# Fitting a minibinder to a Brevibacillus lipoyl-binding domain

How does a helical binder grip a surface where carboxylates, basic side chains and hydrophobic groups sit side by side? Covering nonpolar atoms is favorable, but stripping water from their polar neighbors has a cost. That is the problem posed by the strands and loops of this lipoyl-binding domain-containing protein from Brevibacillus.

Target: MPIAVKVPKLGSSVKSGVLVRWLKEVGSFVAEGEAIAEIETEKITLDVEAPATGMIMIHYVSEEEIFSLDAVIALIEAV

Starting 69-residue minibinder: SRLPLPKTPEERREYDQINLQRSRNALAELLAEREAAIRAGAAEGEVEEIDDIIDIVLRQIAKWQRELA

The two are predicted to dock like this:
């Protein structure tokens, strides 16, 4: 089952972020709650966690890329 | 060409220290926002939304403190 990875809501005034680094590569198996990306916003820098246990299938955002916090940043094929 | 994201271990440590301070500042702002919302009679769900963000910030502070210790 494909599951979209998104940055958690940080309030209405925070709209974009920079993907600082991917902590897990495409093809990696991850556990729910495991940190998979580091994101910098104007307010804070946070780790985004896997929303489900599964395999990371796609990175939609590249490292150092600025992206909308509404965006899906990765896809996990959940078990 | 741009002010870069951290590339070296020294730059990473400095970056993490700055982010720890940014998270502490964000926490202070969120706590003030929470108090103002309660004083203004905000609905329980509005306070919960602020609390969800506070939880994220607290987890980030704890992470940075462990990594920088």
């Amino acid at each position: 089952m494909p599951i979209a990875v998104k940055v958690p809501k940080l309030g209405s005034s925070v709209k974009s972020g920079v993907l600082v680094r991917w902590l897990k590569e495409v093809g990696s198996f991850v556990a729910e709650g495991e940190a998979i990306a580091e994101i910098e916003t104007e307010k804070i820098t946070l780790d985004v966690e896997a929303p489900a246990t599964g395999m990371i299938m796609i990175h939609y955002v590249s490292e150092e890329e600025i992206f909308s916090l509404d965006a899906v940043i990765a896809l996990i094929e959940a078990v | 060409s741009r002010l870069p994201l951290p590339k070296t271990p020294e730059e990473r440590r400095e970056y993490d220290q700055i982010n720890l301070q940014r998270s502490r500042n964000a926490l202070a702002e969120l706590l003030a926002e929470r108090e103002a919302a309660i004083r203004a009679g905000a609905a329980e769900g509005e306070v919960e939304e602020i609390d969800d963000i506070i939880d994220i910030v607290l987890r980030q502070i704890a992470k940075w403190q462990r990594e920088l210790a």

All structures and effects here come from calculations on the interface, not from experiments. Each round modifies the parent sequence, meaning the best design so far, and changes carry forward only where stated.

## Round 1: p.Ile56Gln

Ile56, in the binder's second helix, rests against target Pro8. With glutamine, predicted binding is much weaker. Gln56 instead contacts target Leu46 and hydrogen-bonds to the Asp47 backbone, apparently a poor trade for the nonpolar contact with proline.

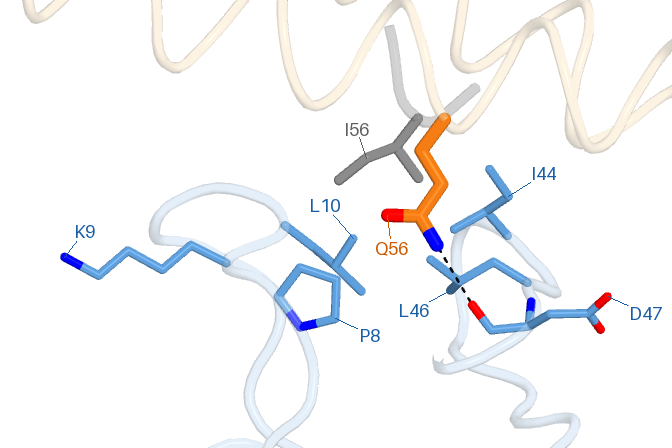
The p.Ile56Gln change, with the old side chain gray, the new one orange, and target residues including Pro8, Leu46 and Asp47 blue. In every panel, a dashed line is a polar contact in that particular model; the discussion ignores those that don't recur across predictions.

## Round 2: p.Arg22Glu + p.Ala26Gly + p.Arg59Trp

First-helix Arg22 forms a salt bridge with target Glu40 and hydrogen-bonds to the Thr41 and Glu42 backbone. Binder Ala26 grazes target Lys43 and Ile44, and binder Arg59 grazes target Glu49. The predicted effect is strongly negative, and no reliable pose emerges. Charge repulsion and a glycine-destabilized helix are plausible causes, though neither is isolated.

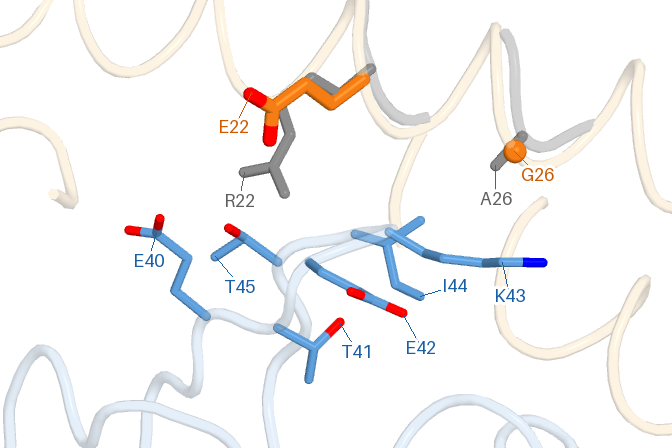
The p.Arg22Glu + p.Ala26Gly changes, overlaid on the parent's pose beside target Glu40 through Thr45.

## Round 3: p.Leu5Val + p.Arg22Met + p.Ile56Leu

Leu5, in the binder's opening loop, touches target Val20 and Glu64. It changes alongside Arg22 and Ile56, the partners of target Glu40 and Pro8. Predicted affinity is far lower. Leu56 keeps target Pro8, but Val5 loses target Val20, and Met22 only skims the loop that arginine bonded to. Those missing polar bonds probably contribute.

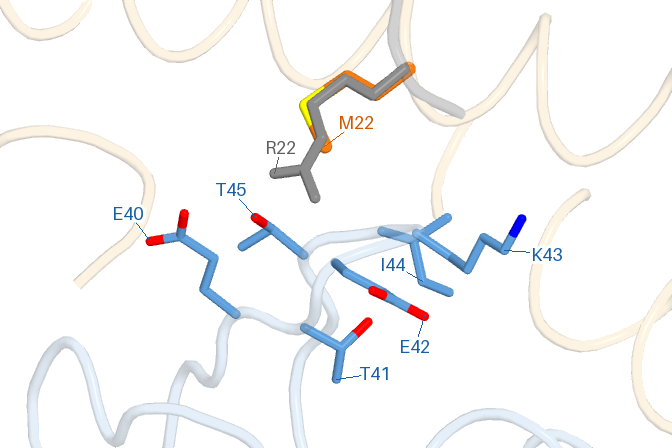
The p.Arg22Met change beside target Glu40, Thr41 and Glu42.

## Round 4: p.Arg12Tyr + p.Ile53Phe + p.Arg59Leu

Binder Arg12 pairs with target Glu38 while lying against the like-charged Arg21. In the second helix, Ile53 contacts target Leu10 and Arg59 brushes target Glu49. By the model, this variant is much less likely to bind. It cannot be placed with confidence, so contacts cannot identify the cause.

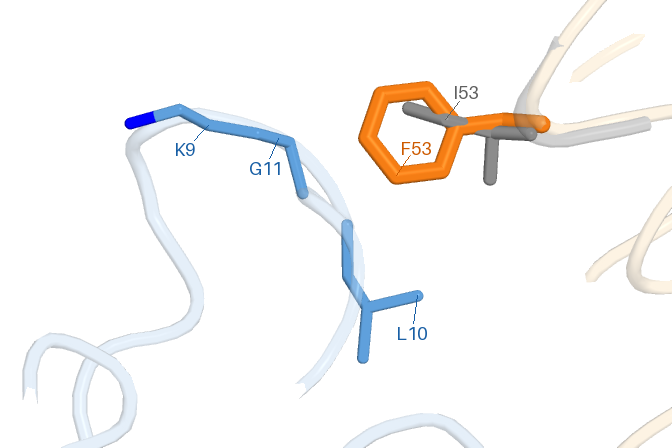
The p.Ile53Phe change, superposed on the parent's pose near target Lys9, Leu10 and Gly11.

## Round 5: p.Leu5Val + p.Gln60Trp

Second-helix Gln60 lies against target Leu46 and hydrogen-bonds to the Asp47 backbone, while binder Leu5 covers target Val20 and Glu64. The pair is expected to reduce affinity sharply. No dependable pose results; perhaps tryptophan is too bulky to sit against this strand.

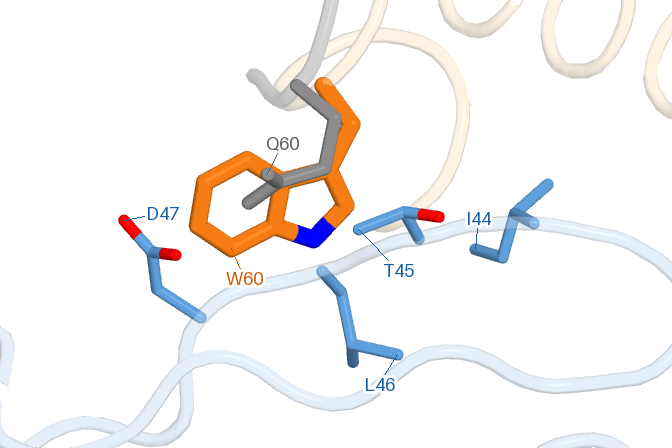
The p.Gln60Trp change with target Ile44 through Asp47.

## Round 6: p.Asn19Ser + p.Ile56Met

First-helix Asn19 both touches and hydrogen-bonds to target Thr45, and binder Ile56 meets target Pro8. Predicted binding becomes much weaker. Ser19 keeps the hydrogen bond but loses the packing, while Met56 reaches target Pro8 and Leu10. Serine's smaller size or methionine's flexibility could be responsible.

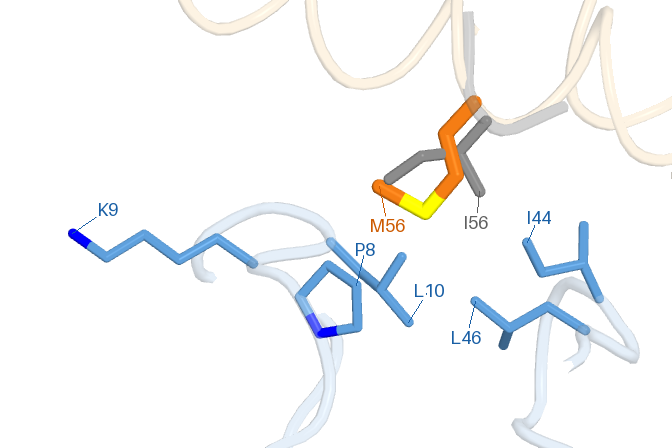
The p.Ile56Met change near target Pro8 and Leu10.

## Round 7: p.Val47Ile

Val47, in the binder's second helix, has no persistent target contact. Predicted affinity is essentially unchanged. Ile47 also stays off the interface, which probably explains the indifference, although binder Ile56 picks up target Leu46. The parent sequence stays.

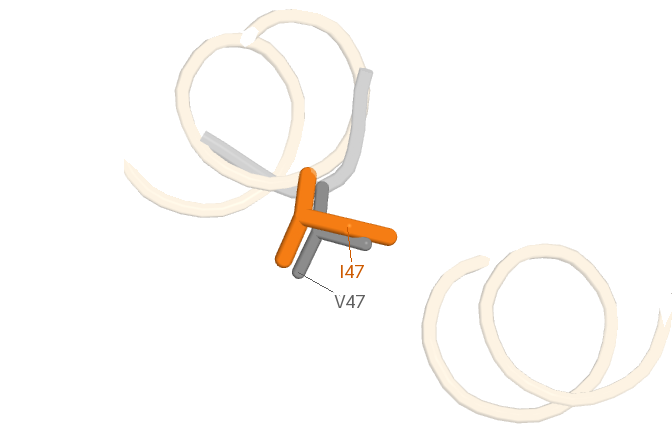
The p.Val47Ile change, with no target residue near enough to show.

## Round 8: p.Tyr15Ile + p.Gln60Leu

First-helix Tyr15 lies across target Val20 and Glu40, hydrogen-bonding to the latter; binder Gln60 engages target Leu46 and Asp47. The model makes this variant far less likely to bind and leaves its placement uncertain. Both replacements remove hydrogen-bonding groups and alter shape, but their effects cannot be separated.

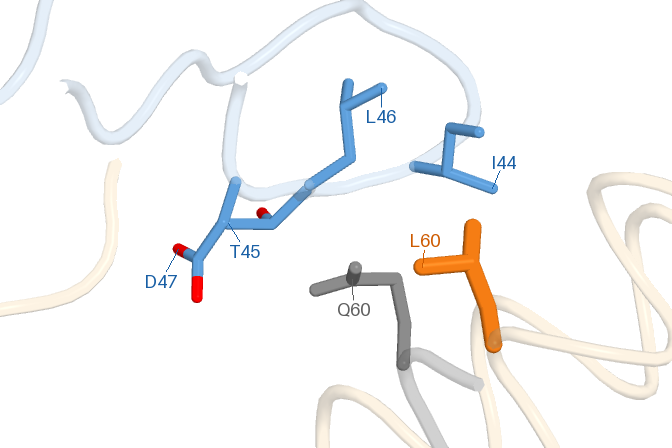
The p.Gln60Leu change beside target Leu46 and Asp47.

## Round 9: p.Arg12Gln

Binder Arg12 sits by both target Glu38 and Arg21. The predicted effect is about neutral, and the change is not kept. Gln12 makes no lasting contact, while binder Tyr15 gains a hydrogen bond to target Glu38. Losing an attraction and a repulsion together may roughly cancel.

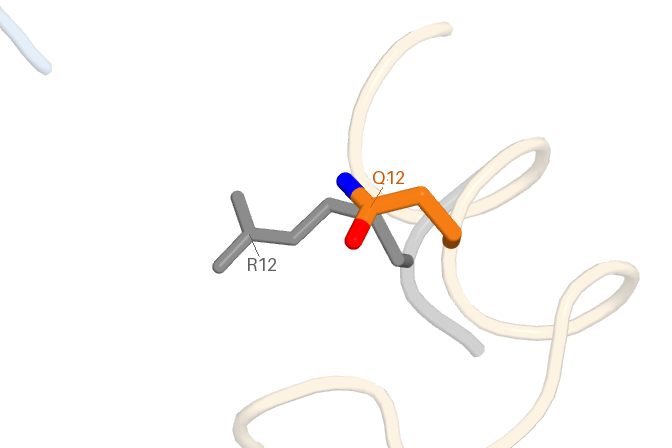
The p.Arg12Gln change, with the old binder overlaid on the new pose and no target residue in range.

## Round 10: p.Lys7Arg + p.Arg12Ala + p.Lys63Arg

Binder Lys7, Arg12 and Lys63 form salt bridges with target Glu64, Glu38 and Asp47, respectively. Predicted binding is far weaker. Arg63 bridges target Glu38 and Asp47, but Arg7 and Ala12 disengage, and binder Tyr15 leaves target Val20 and Glu40 for Glu38. That displacement may outweigh the new bridge.

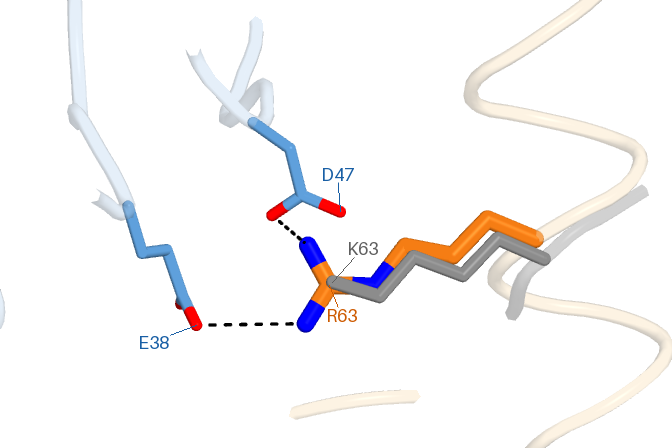
The p.Lys63Arg change with target Glu38 and Asp47.

## Round 11: p.Glu10Ala + p.Asp16Tyr + p.Ala26Ser

In the first helix, Glu10 has no regular partner, Asp16 sits near the like-charged target Glu38, and Ala26 just reaches target Lys43 and Ile44. Predicted affinity ends up much lower. The binder adopts a different pose, with Ala10 and Tyr16 unengaged and Ser26 grazing target Ile44. The contacts do not explain the shift.

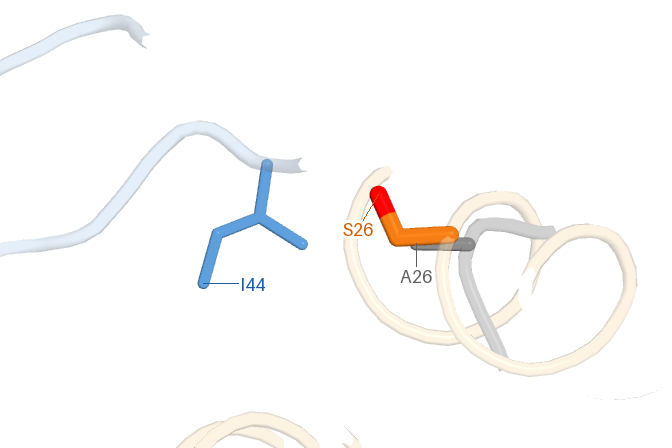
The p.Ala26Ser change near target Ile44, with the old binder superposed on the new pose.

## Round 12: p.Tyr15Val

Binder Tyr15, the partner of target Val20 and Glu40, now changes alone. Valine is expected to reduce affinity greatly. It makes no stable contact, and the bridge from binder Lys7 to target Glu64 also disappears. Tyrosine's reach and hydroxyl probably help seat this whole region.

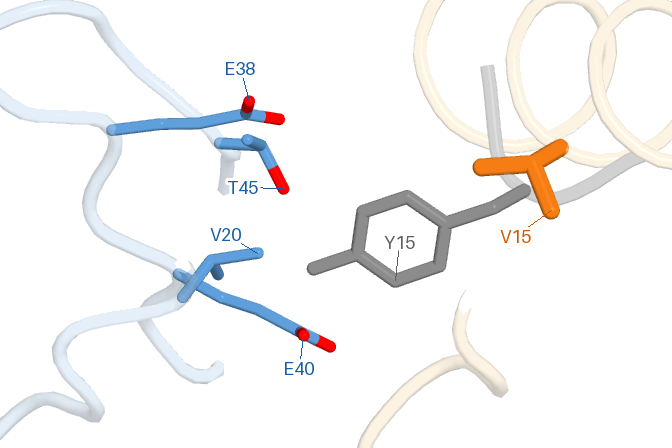
The p.Tyr15Val change near target Val20, Glu38 and Glu40.

## Round 13: p.Gln60Trp

Binder Gln60, which meets target Leu46 and the Asp47 backbone, is the only residue replaced. Predicted binding is much weaker, with no trustworthy pose. Tryptophan alone thus suffices for a loss like that in round 5, plausibly through crowding.

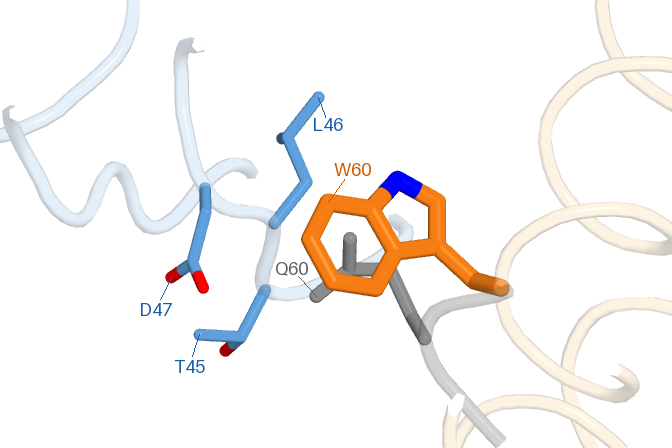
The p.Gln60Trp change beside target Thr45, Leu46 and Asp47.

## Round 14: p.Ala26Phe

Binder Ala26 makes only glancing contact with target Lys43 and Ile44. With phenylalanine, predicted affinity is higher. The ring packs against both, probably covering nonpolar surface that a methyl group leaves exposed. Binder Glu29 gains a salt bridge to target Lys43, while binder Arg22 loses its bridge to target Glu40. Phe26 joins the parent sequence.

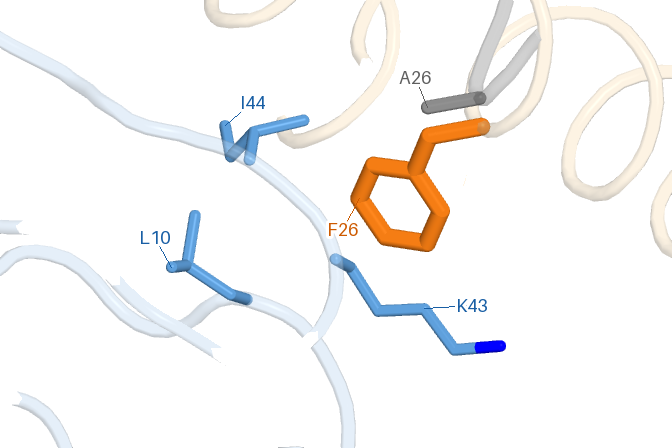
The p.Ala26Phe change with target Leu10, Lys43 and Ile44.

## Round 15: p.Glu35Ala + p.Gln60Met + p.Trp64Tyr

Binder Glu35 has no steady partner, Gln60 engages target Leu46 and Asp47, and binder Trp64 leans on target Thr45. The predicted effect is positive, and all three changes carry forward.

Met60 retains target Leu46 without glutamine's hydrogen bond, Tyr64 bonds to the target's Thr45 backbone, and Ala35 stays unengaged. Binder Ser1 gains a bond to target Glu40, while binder Arg2 releases target Ser16, Gly17 and Val18. Flexible, unbranched methionine may fit where tryptophan and perhaps leucine do not, but no single change can take the credit.

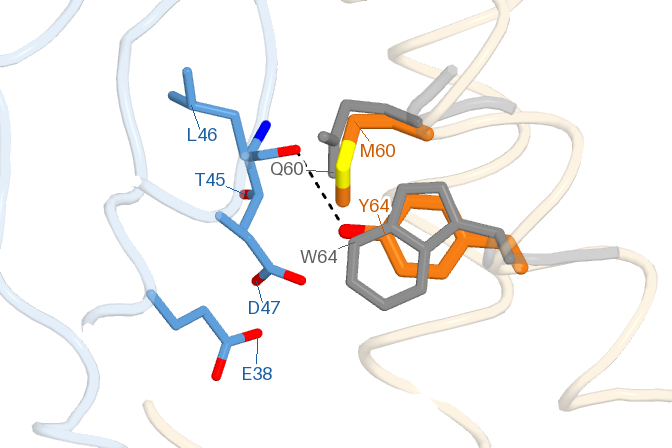
The p.Gln60Met + p.Trp64Tyr changes along target Thr45, Leu46 and Asp47.

## Round 16: p.Leu5Pro + p.Phe26Tyr + p.Ile53Leu

Binder Leu5 contacts target Val20 and Glu64, binder Phe26 covers target Lys43 and Ile44, and binder Ile53 meets target Leu10. Predicted binding is far weaker. Tyr26 and Leu53 preserve their packing partners, and Tyr26 adds a bond to the target's Leu10 backbone. However, Pro5 loses target Val20 and binder Ser1 loses target Glu40, so a reshaped opening loop is one possible cause.

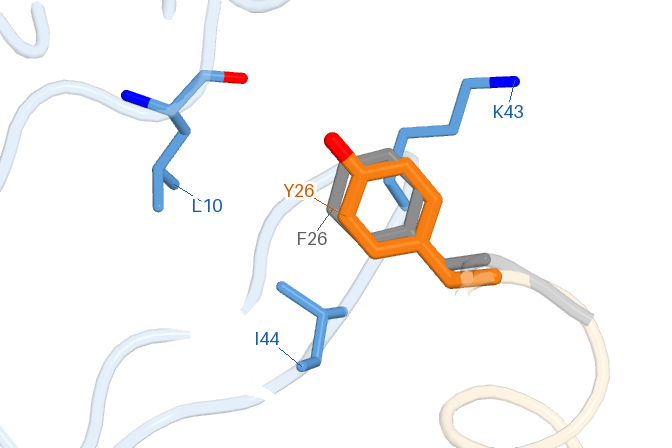
The p.Phe26Tyr change near target Leu10, Lys43 and Ile44.

## Round 17: p.Arg2Tyr + p.Arg22Lys

Binder Arg2 now only brushes target Glu40. Binder Arg22 touches target Ile44 and hydrogen-bonds to Thr45 and the Thr41 and Glu42 backbone. Together, the changes are expected to enhance affinity, and both are kept.

Tyr2 nestles against target Gly17, Val18, Glu40, Thr41 and Ile66, bonding to Ser16 and the Gly17 backbone. Lys22 forms a salt bridge with target Glu40 and bonds to the Thr41 backbone. A better anchored loop and the restored charge pair may both help.

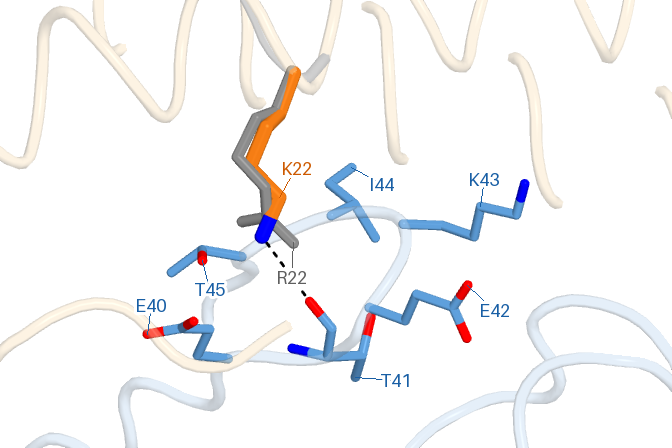
The p.Arg22Lys change beside target Glu40 through Thr45.

## What the predictions favor

The round 17 design is the best overall, with much stronger predicted binding than the start. It carries p.Arg2Tyr + p.Arg22Lys + p.Ala26Phe + p.Glu35Ala + p.Gln60Met + p.Trp64Tyr.

Final sequence: SYLPLPKTPEERREYDQINLQKSRNFLAELLAERAAAIRAGAAEGEVEEIDDIIDIVLRMIAKYQRELA

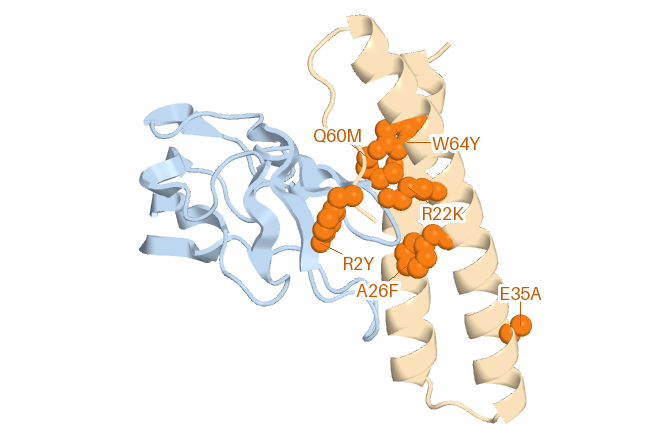
The final complex, with the target pale blue, the binder pale orange and side chains that differ from the start as orange spheres.

Single changes give the clearest guidance. The predictions favor binder Tyr15 across target Val20 and Glu40, binder Phe26 over target Lys43 and Ile44, and the binder's nonpolar Ile56 against target Pro8.

Combined changes suggest the rest: tyrosine at binder position 2 beside target Gly17 and Val18, a cation at 22 facing target Glu40, and methionine at 60 with tyrosine at 64 along target Thr45 and Leu46. They also support keeping binder Leu5, Asn19 and Ile53, though none is tested alone.

The predictions disfavor valine at binder position 15, glutamine at 56, tryptophan at 60 and, less certainly, an acidic or neutral residue at 22. An added hydrogen bond or salt bridge is no guarantee of improvement: this target appears to want polar partners that leave the close nonpolar packing intact.